# Reading a nanobody interface on a MerR-type domain

The target is an HTH merR-type domain-containing protein from a Lachnospiraceae bacterium, and the sequence used here may be just one domain of it.

Target sequence: MESEYVSIGELVRITNCRYSTLKYYTEEGLLDFEQEEENLTRRFPRERAVGQVNEIQKLKKEGHNIAEIKDILR

The binder is a 124-residue nanobody, numbered sequentially along its chain and not by an antibody scheme.

Starting design: QVQLVESGGGLVQAGGSLTLSCVASGRTSDVYRMGWFRQAPGKEREFVAAILWFFGTTNYADSVKGRFTISRDDAKNTVYLQMNSLKPEETAVYYCAAARSLRRRLTPGNVDYWGQGTQVTVSS

The two are predicted to dock like this:
Amino acid sequence: MESEYVSIGELVRITNCRYSTLKYYTEEGLLDFEQEEENLTRRFPRERAVGQVNEIQKLKKEGHNIAEIKDILR
Amino acid sequence: QVQLVESGGGLVQAGGSLTLSCVASGRTSDVYRMGWFRQAPGKEREFVAAILWFFGTTNYADSVKGRFTISRDDAKNTVYLQMNSLKPEETAVYYCAAARSLRRRLTPGNVDYWGQGTQVTVSS
Repeated sequence: MESEYVSIGELVRITNCRYSTLKYYTEEGLLDFEQEEENLTRRFPRERAVGQVNEIQKLKKEGHNIAEIKDILR
Repeated sequence: QVQLVESGGGLVQAGGSLTLSCVASGRTSDVYRMGWFRQAPGKEREFVAAILWFFGTTNYADSVKGRFTISRDDAKNTVYLQMNSLKPEETAVYYCAAARSLRRRLTPGNVDYWGQGTQVTVSS
């Protein structure tokens, strides 16, 4: 069901990534999210966000830096 | 463990349009890239277009840029290839492809799953 969204805190629990890491990915434009207004909580499509985190982490384990990861996944 | 089923092929006049669909099923969570290849009689299977499933990034063979568009529908686990301004030389069997690899280029050698193929015939 594509209607399920998660918060960044839920993503921490699902992906076992630190909050600061997921926040960094979000600010670098690597995680998609929906936000009605700037001061509202960001909502991440569950399956897409988990998939995006997994791809980023796979490339990091292979030794890529963030600039290279953005170039590969853009 | 992943099945790909193409549809939408057929006969079309030169200059016409077709939309191909590829539905993915099974354990698709590790599929990071999907795309299309084509094979004309007597030729090798060649790359047409690819999309990163979770990021939506697309790339195309030079010969189809501006005429073909690849897209996806997350809810249906489906990838589409919109083909416009079709030419007779684009007559081929079109194969859906899926890869677990994030290598820079999608090649026949790094595809993990293939569909059965769907025939596209472009008449003069």

The site is mostly helical. It includes the target's stretch from E47 to L59, its C-terminal residues D71 to R74, and L30 in a loop. All structures and effects below come from a structural model, so they are plausible but untested predictions.

Each step mutates the best design so far and is compared with it. Mutations always refer to the nanobody.

## CDR2 and its neighboring loops

Step 1. What do F54M, F55Q and R104K do together? Binder F54 rests on target R48 and G51, with a backbone hydrogen bond to Q52. Binder F55 touches target L30, Q52, E55, I56 and L73, while binder R104 forms a salt bridge with target D71.

Prediction: The trio underperforms badly in silico, with no reliable docking. Losing two aromatic rings is a plausible cause, though the lysine cannot be cleared of blame.

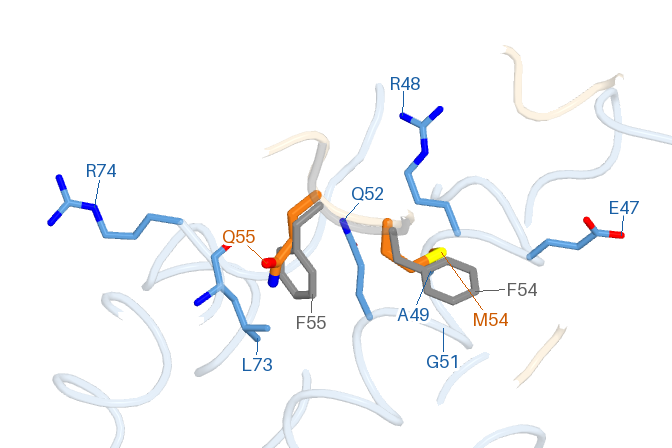
F55Q and F54M overlaid on the earlier pose near target R48, Q52 and L73, with old side chains gray, new ones orange and target residues blue. The close-ups each come from a single predicted structure, whose polar contacts are dashed; the discussion ignores those that don't recur across predictions.

Step 2. How about L52V, F54Y and L102R? Besides changing the ring over target R48 and G51, this replaces two binder leucines: L52, against target L73, and L102, against target E55 and L59.

Prediction: Modelled binding falls sharply, and the placement becomes uncertain. Any of the three could be responsible.

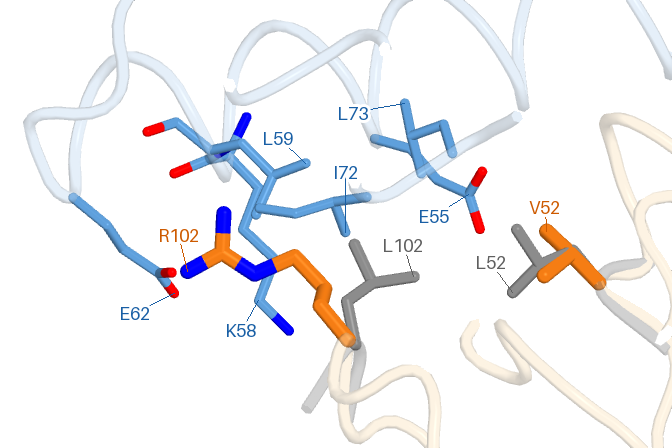
L102R and L52V on the earlier pose, near target E55, L59 and L73.

Step 3. What happens with L52V and F54N? The same leucine beside target L73 is shortened, and the ring on target R48 and G51 becomes a small amide.

Prediction: This pair also underperforms by a wide margin, without a convincing complex. Both mutations remove nonpolar surface, which may leave too little to hold CDR2 in place.

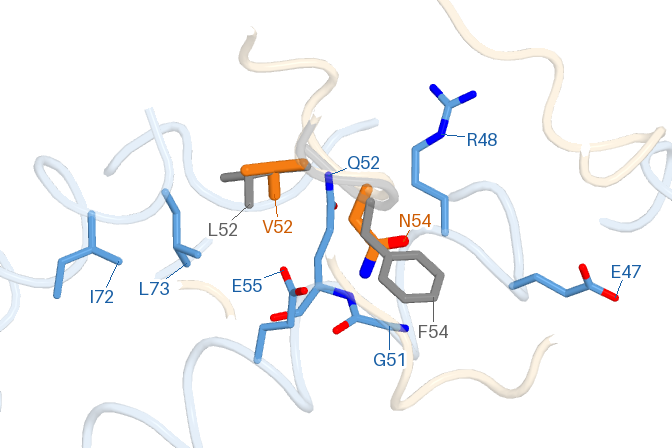
F54N and L52V on the earlier pose, near target R48, G51 and L73.

Step 4. Does L52I alone matter? The residue touching target L73 keeps its size and hydrophobicity, but its branch moves closer to the backbone.

Prediction: The swap is predicted to diminish binding greatly, and the model cannot settle on an arrangement. This position probably needs leucine's particular shape.

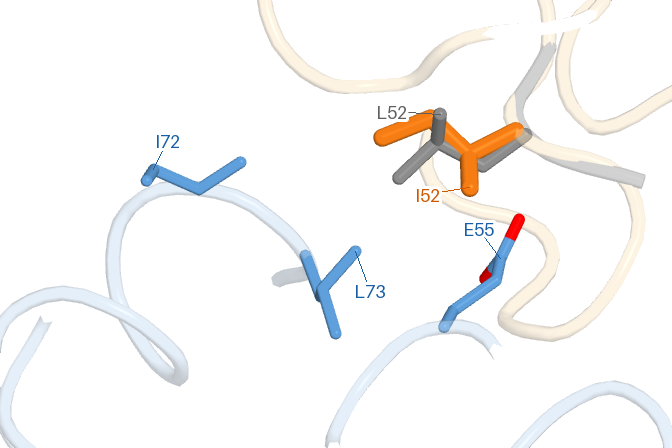
L52I on the earlier pose, near target I72 and L73.

Step 5. What about Y32R, L102F and R104K? Binder Y32, in CDR1, and L102, in CDR3, both lean on target E55. L102 also reaches target L59, and R104 pairs with target D71.

Prediction: The variant fares far worse in silico and yields no trustworthy pose. Arginine might seem a natural partner for a glutamate, but its effect cannot be separated from the other two.

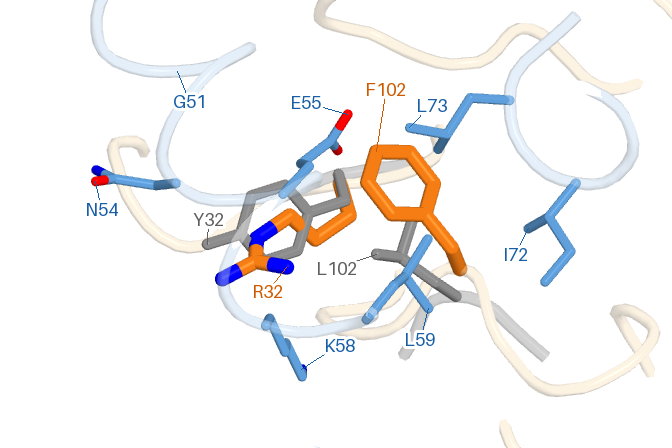
L102F and Y32R on the earlier pose, near target E55, K58 and L59.

Step 6. How do L52M and F54E compare with the originals? A flexible chain replaces the leucine on target L73, and an acid replaces the ring on target R48 and G51.

Prediction: Computed binding drops steeply, leaving the docking unresolved. Any attraction to target R48 seems insufficient to offset the altered packing.

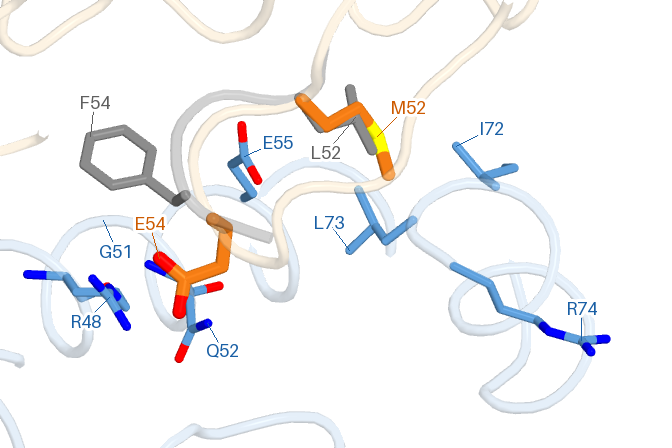
F54E and L52M on the earlier pose, near target R48, Q52 and L73.

## CDR3 charges and the CDR2 rings

Step 7. What does R105D do? It reverses the charge of a CDR3 residue that has no consistent contact with the target.

Prediction: It outperforms the starting design in silico and becomes the best design so far. D105 makes no lasting contact either, but binder R33 gains a salt bridge to target E55. The effect is presumably indirect, perhaps through easing repulsion within the arginine-rich CDR3.

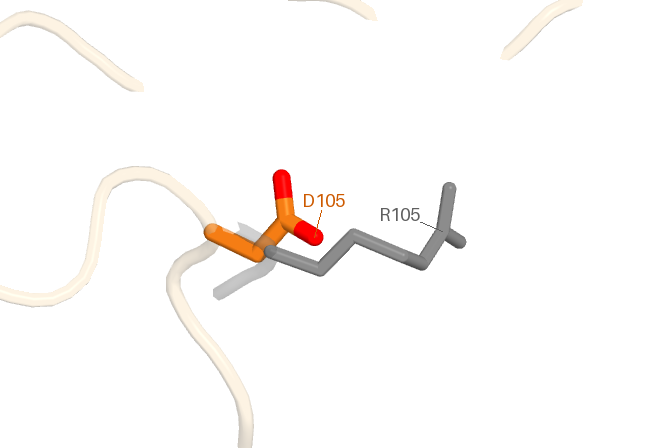
R105D, with no target residue close enough to be drawn.

Step 8. What does a hydroxyl change in F55Y? Binder F55 sits among target L30, Q52, E55, I56 and L73, and now also touches R74 and bonds to it through the backbone.

Prediction: The mutation is expected to diminish binding. Y55 gains a hydrogen bond to the backbone of target L30 but loses the I56 contact and the bond to R74, while binder F54 loses its packing against target Q52. The hydroxyl probably shifts the ring from its best seat.

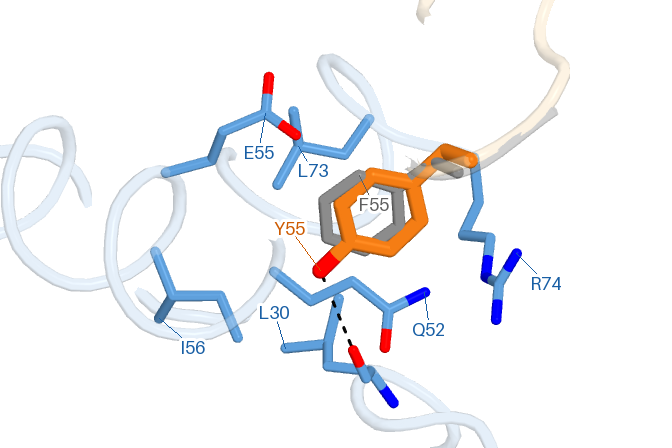
F55Y among target L30, Q52, I56, L73 and R74.

Step 9. And F54Y together with R103S? Binder F54 currently lies against target R48, G51 and Q52, whereas binder R103 has no regular partner on the target.

Prediction: The pair is predicted to boost binding, and both mutations carry forward. Y54 keeps the R48 and G51 contacts and the backbone bond to Q52, though not the packing on Q52. S103 remains uninvolved, so the contacts do not explain the gain.

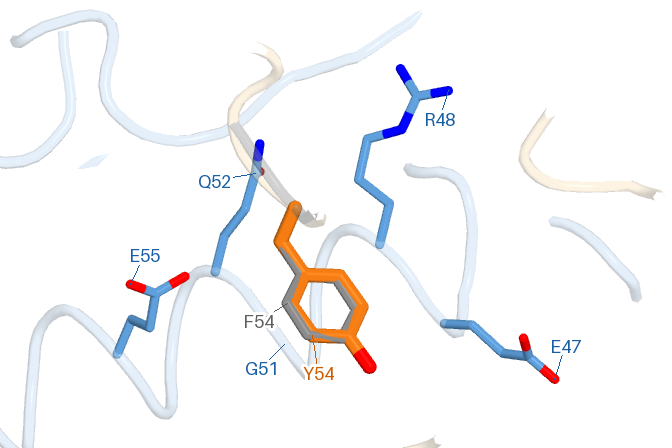
F54Y near target R48, G51 and Q52.

## Around the target's E55

Step 10. What follows from L102S? It puts a small polar side chain in place of the CDR3 leucine, which now lies against target E55 and K58.

Prediction: The design underperforms heavily, with no dependable binding mode. With the loop as it stands, serine probably cannot make up for the leucine's packing.

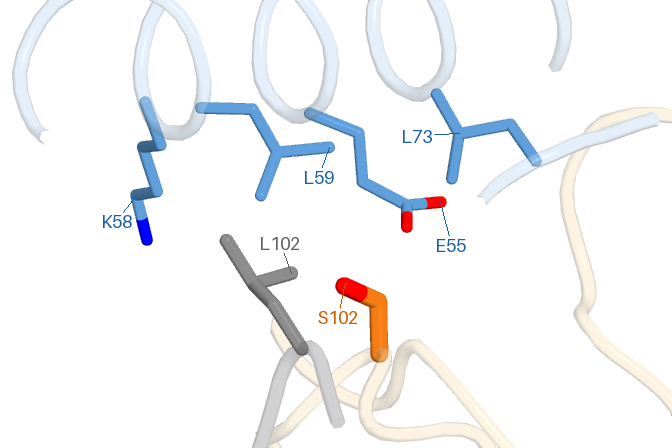
L102S on the earlier pose, near target E55, K58 and L59.

Step 11. How do Y32R, R33L and F55D fare? Binder Y32 touches target E55, binder R33 forms a salt bridge with it, and binder F55 fills the patch around target L30, I56 and L73.

Prediction: A large loss of binding is predicted, and no clear complex emerges. Removing a salt bridge and placing an acid among nonpolar side chains are both likely costs.

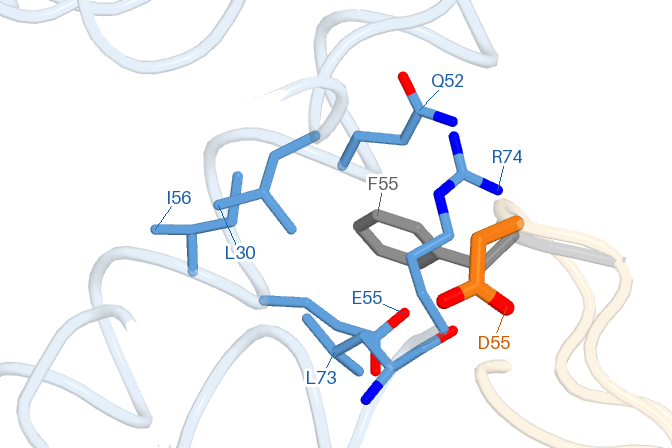
F55D on the earlier pose, among target L30, E55, I56 and L73.

Step 12. What about Y32P, Y54R and L102F? Binder Y32 and L102 both contact target E55, L102 also meets target K58, and binder Y54 covers target R48 and G51.

Prediction: The result is far worse in silico, and the nanobody's position is left in doubt. Proline may distort CDR1 and arginine may repel target R48, but neither is tested alone.

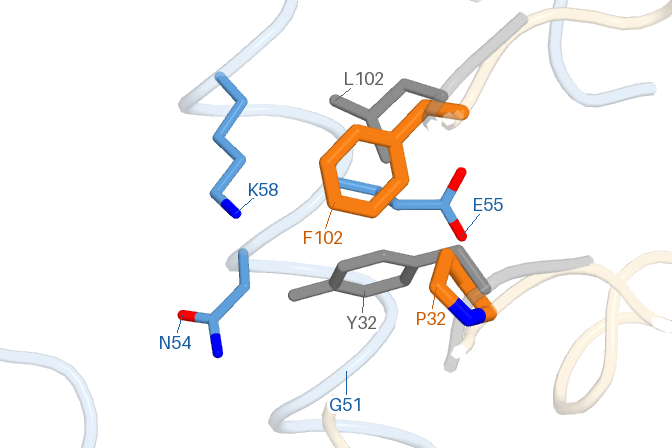
L102F and Y32P on the earlier pose, near target E55 and K58.

Step 13. What does the reversal Y54F do? It removes the hydroxyl from the ring on target R48 and G51 while retaining binder S103.

Prediction: Phenylalanine underperforms tyrosine. Both make the same contacts, including the backbone bond to target Q52, so the reason is not evident. Tyrosine may simply suit this charged surroundings better, and the comparison suggests that it contributed in step 9.

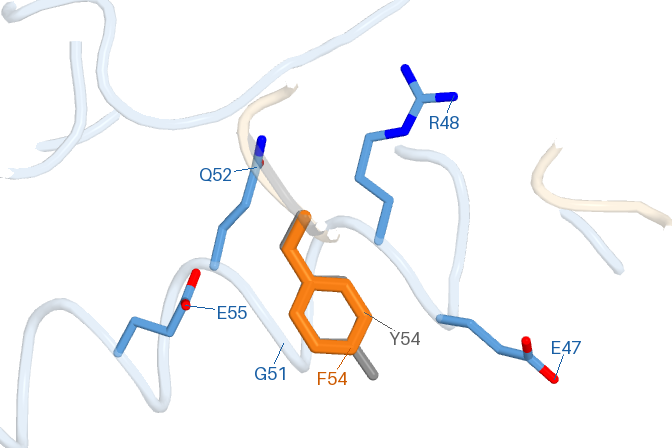
Y54F near target E47, R48, G51 and Q52.

Step 14. What if S101A, L102S and N110S come together? Of these CDR3 residues, only L102 consistently touches the target, at E55 and K58.

Prediction: The combination outperforms the best design so far and takes its place. S102 hydrogen-bonds to target E55 and fits against E55 and L59. A101 just grazes target K58, binder Y32 gains a contact with K58, and S110 has no stable partner.

L102S alone was very costly in step 10, so its effect depends on S101A, N110S or both. They may let the loop settle where serine can bond to the glutamate.

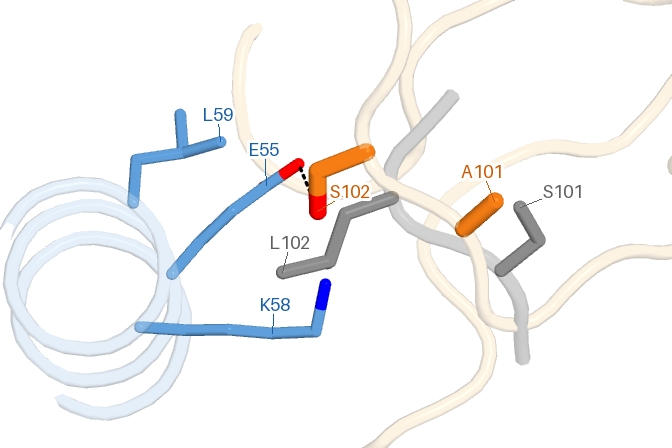
L102S and S101A near target E55, K58 and L59.

## The target's C-terminal end

Step 15. How does T57Y play out? Binder T57, in CDR2, hydrogen-bonds to the backbone of target L73.

Prediction: Tyrosine is predicted to diminish binding. It lies against target L73 and R74, but the threonine's hydrogen bond disappears, as do both of binder F55's interactions with R74. The larger ring probably displaces the target's last residue.

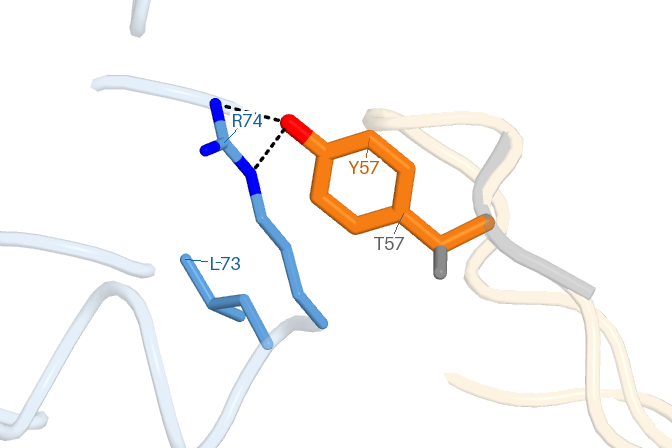
T57Y beside target L73 and R74.

Step 16. What do L52Q, T57Y and R104N do as a set? Binder L52 and T57 both engage target L73, and binder R104 now hydrogen-bonds to the backbone of target D71.

Prediction: The set underperforms severely and cannot be docked with confidence. It disturbs three contacts with this short segment, probably compounding the cost seen for T57Y alone.

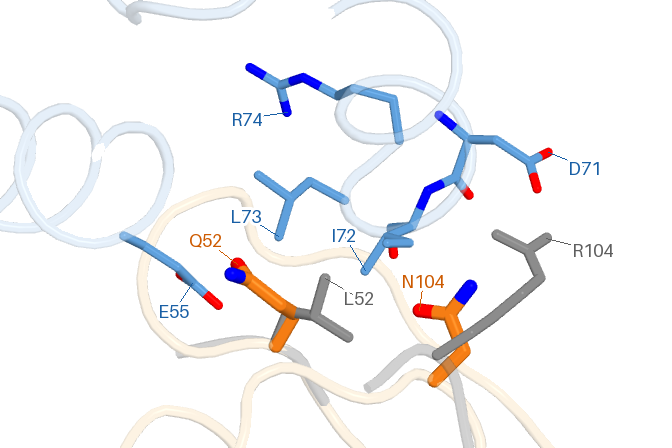
R104N and L52Q on the earlier pose, near target D71, L73 and R74.

Step 17. What about two aromatics, L52F and R104Y? They replace the leucine against target L73 and the arginine bonded to target D71.

Prediction: Expected binding is much weaker, with no credible pose. The rings may be a poor fit here, although the blame cannot be divided between them.

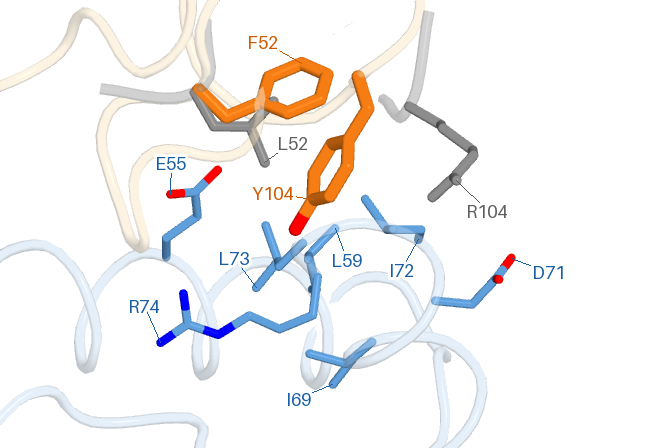
R104Y and L52F on the earlier pose, near target D71, I72 and L73.

Step 18. And R104W by itself? Tryptophan replaces the long, charged side chain that reaches the backbone of target D71.

Prediction: This is predicted to diminish binding greatly. W104 finds no lasting contact, and the losses spread: binder R33 and S102 lose their bonds to target E55, and binder Y32 leaves target K58. The arginine appears to help position the wider interface.

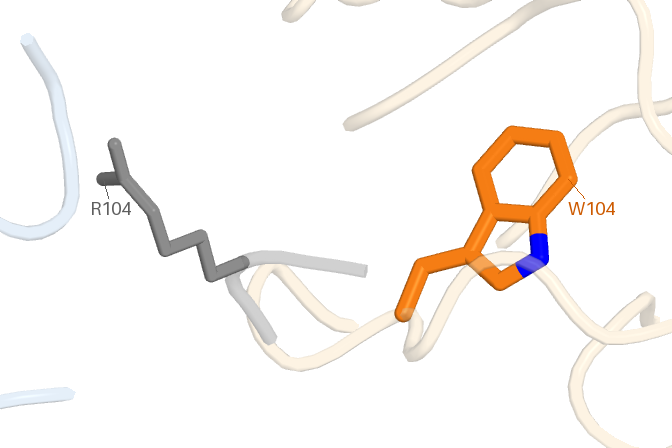
R104W, with the old binder overlaid on the new pose and no target residue close enough to be drawn.

## The whole interface

The best design overall comes from step 14 and carries F54Y, S101A, L102S, R103S, R105D and N110S. It far outperforms the starting design in silico, and its interface is predicted with confidence.

Final design: QVQLVESGGGLVQAGGSLTLSCVASGRTSDVYRMGWFRQAPGKEREFVAAILWYFGTTNYADSVKGRFTISRDDAKNTVYLQMNSLKPEETAVYYCAAARASSRDLTPGSVDYWGQGTQVTVSS

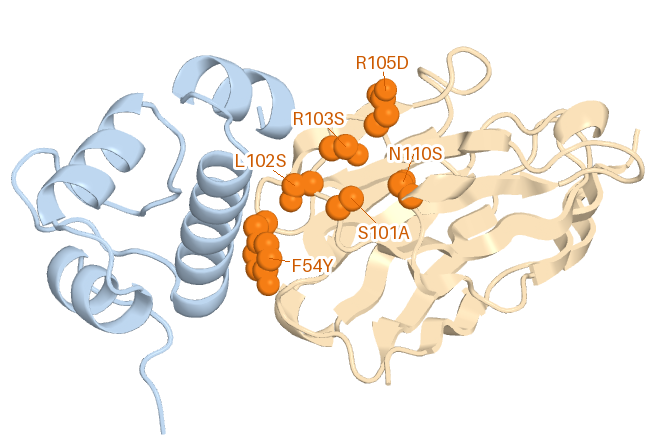
The final complex, with the target pale blue, the binder pale orange and side chains that differ from the start as orange spheres.

The predictions favor a precisely shaped CDR2. Binder F55 supplies a nonpolar ring for target L30, I56 and L73, while binder Y54 offers a hydroxyl-bearing ring over target R48, G51 and Q52. At target L73, they favor leucine at binder position 52 for packing and threonine at 57 for a backbone hydrogen bond.

Polar partners complete the modelled interface. Target E55 takes a salt bridge from binder R33, packing from Y32 and a hydrogen bond from S102, a serine favored only in the company of A101 and S110. Binder R104 reaches target D71. Framework D74 pairs with target R48, although the like charge of binder R72 remains nearby.

The predictions argue against tyrosine at binder positions 55 and 57, tryptophan at 104, and even a swap as mild as isoleucine at 52. They favor keeping these anchors and tuning nearby CDR3 residues that make little direct contact, as with aspartate in place of arginine at 105.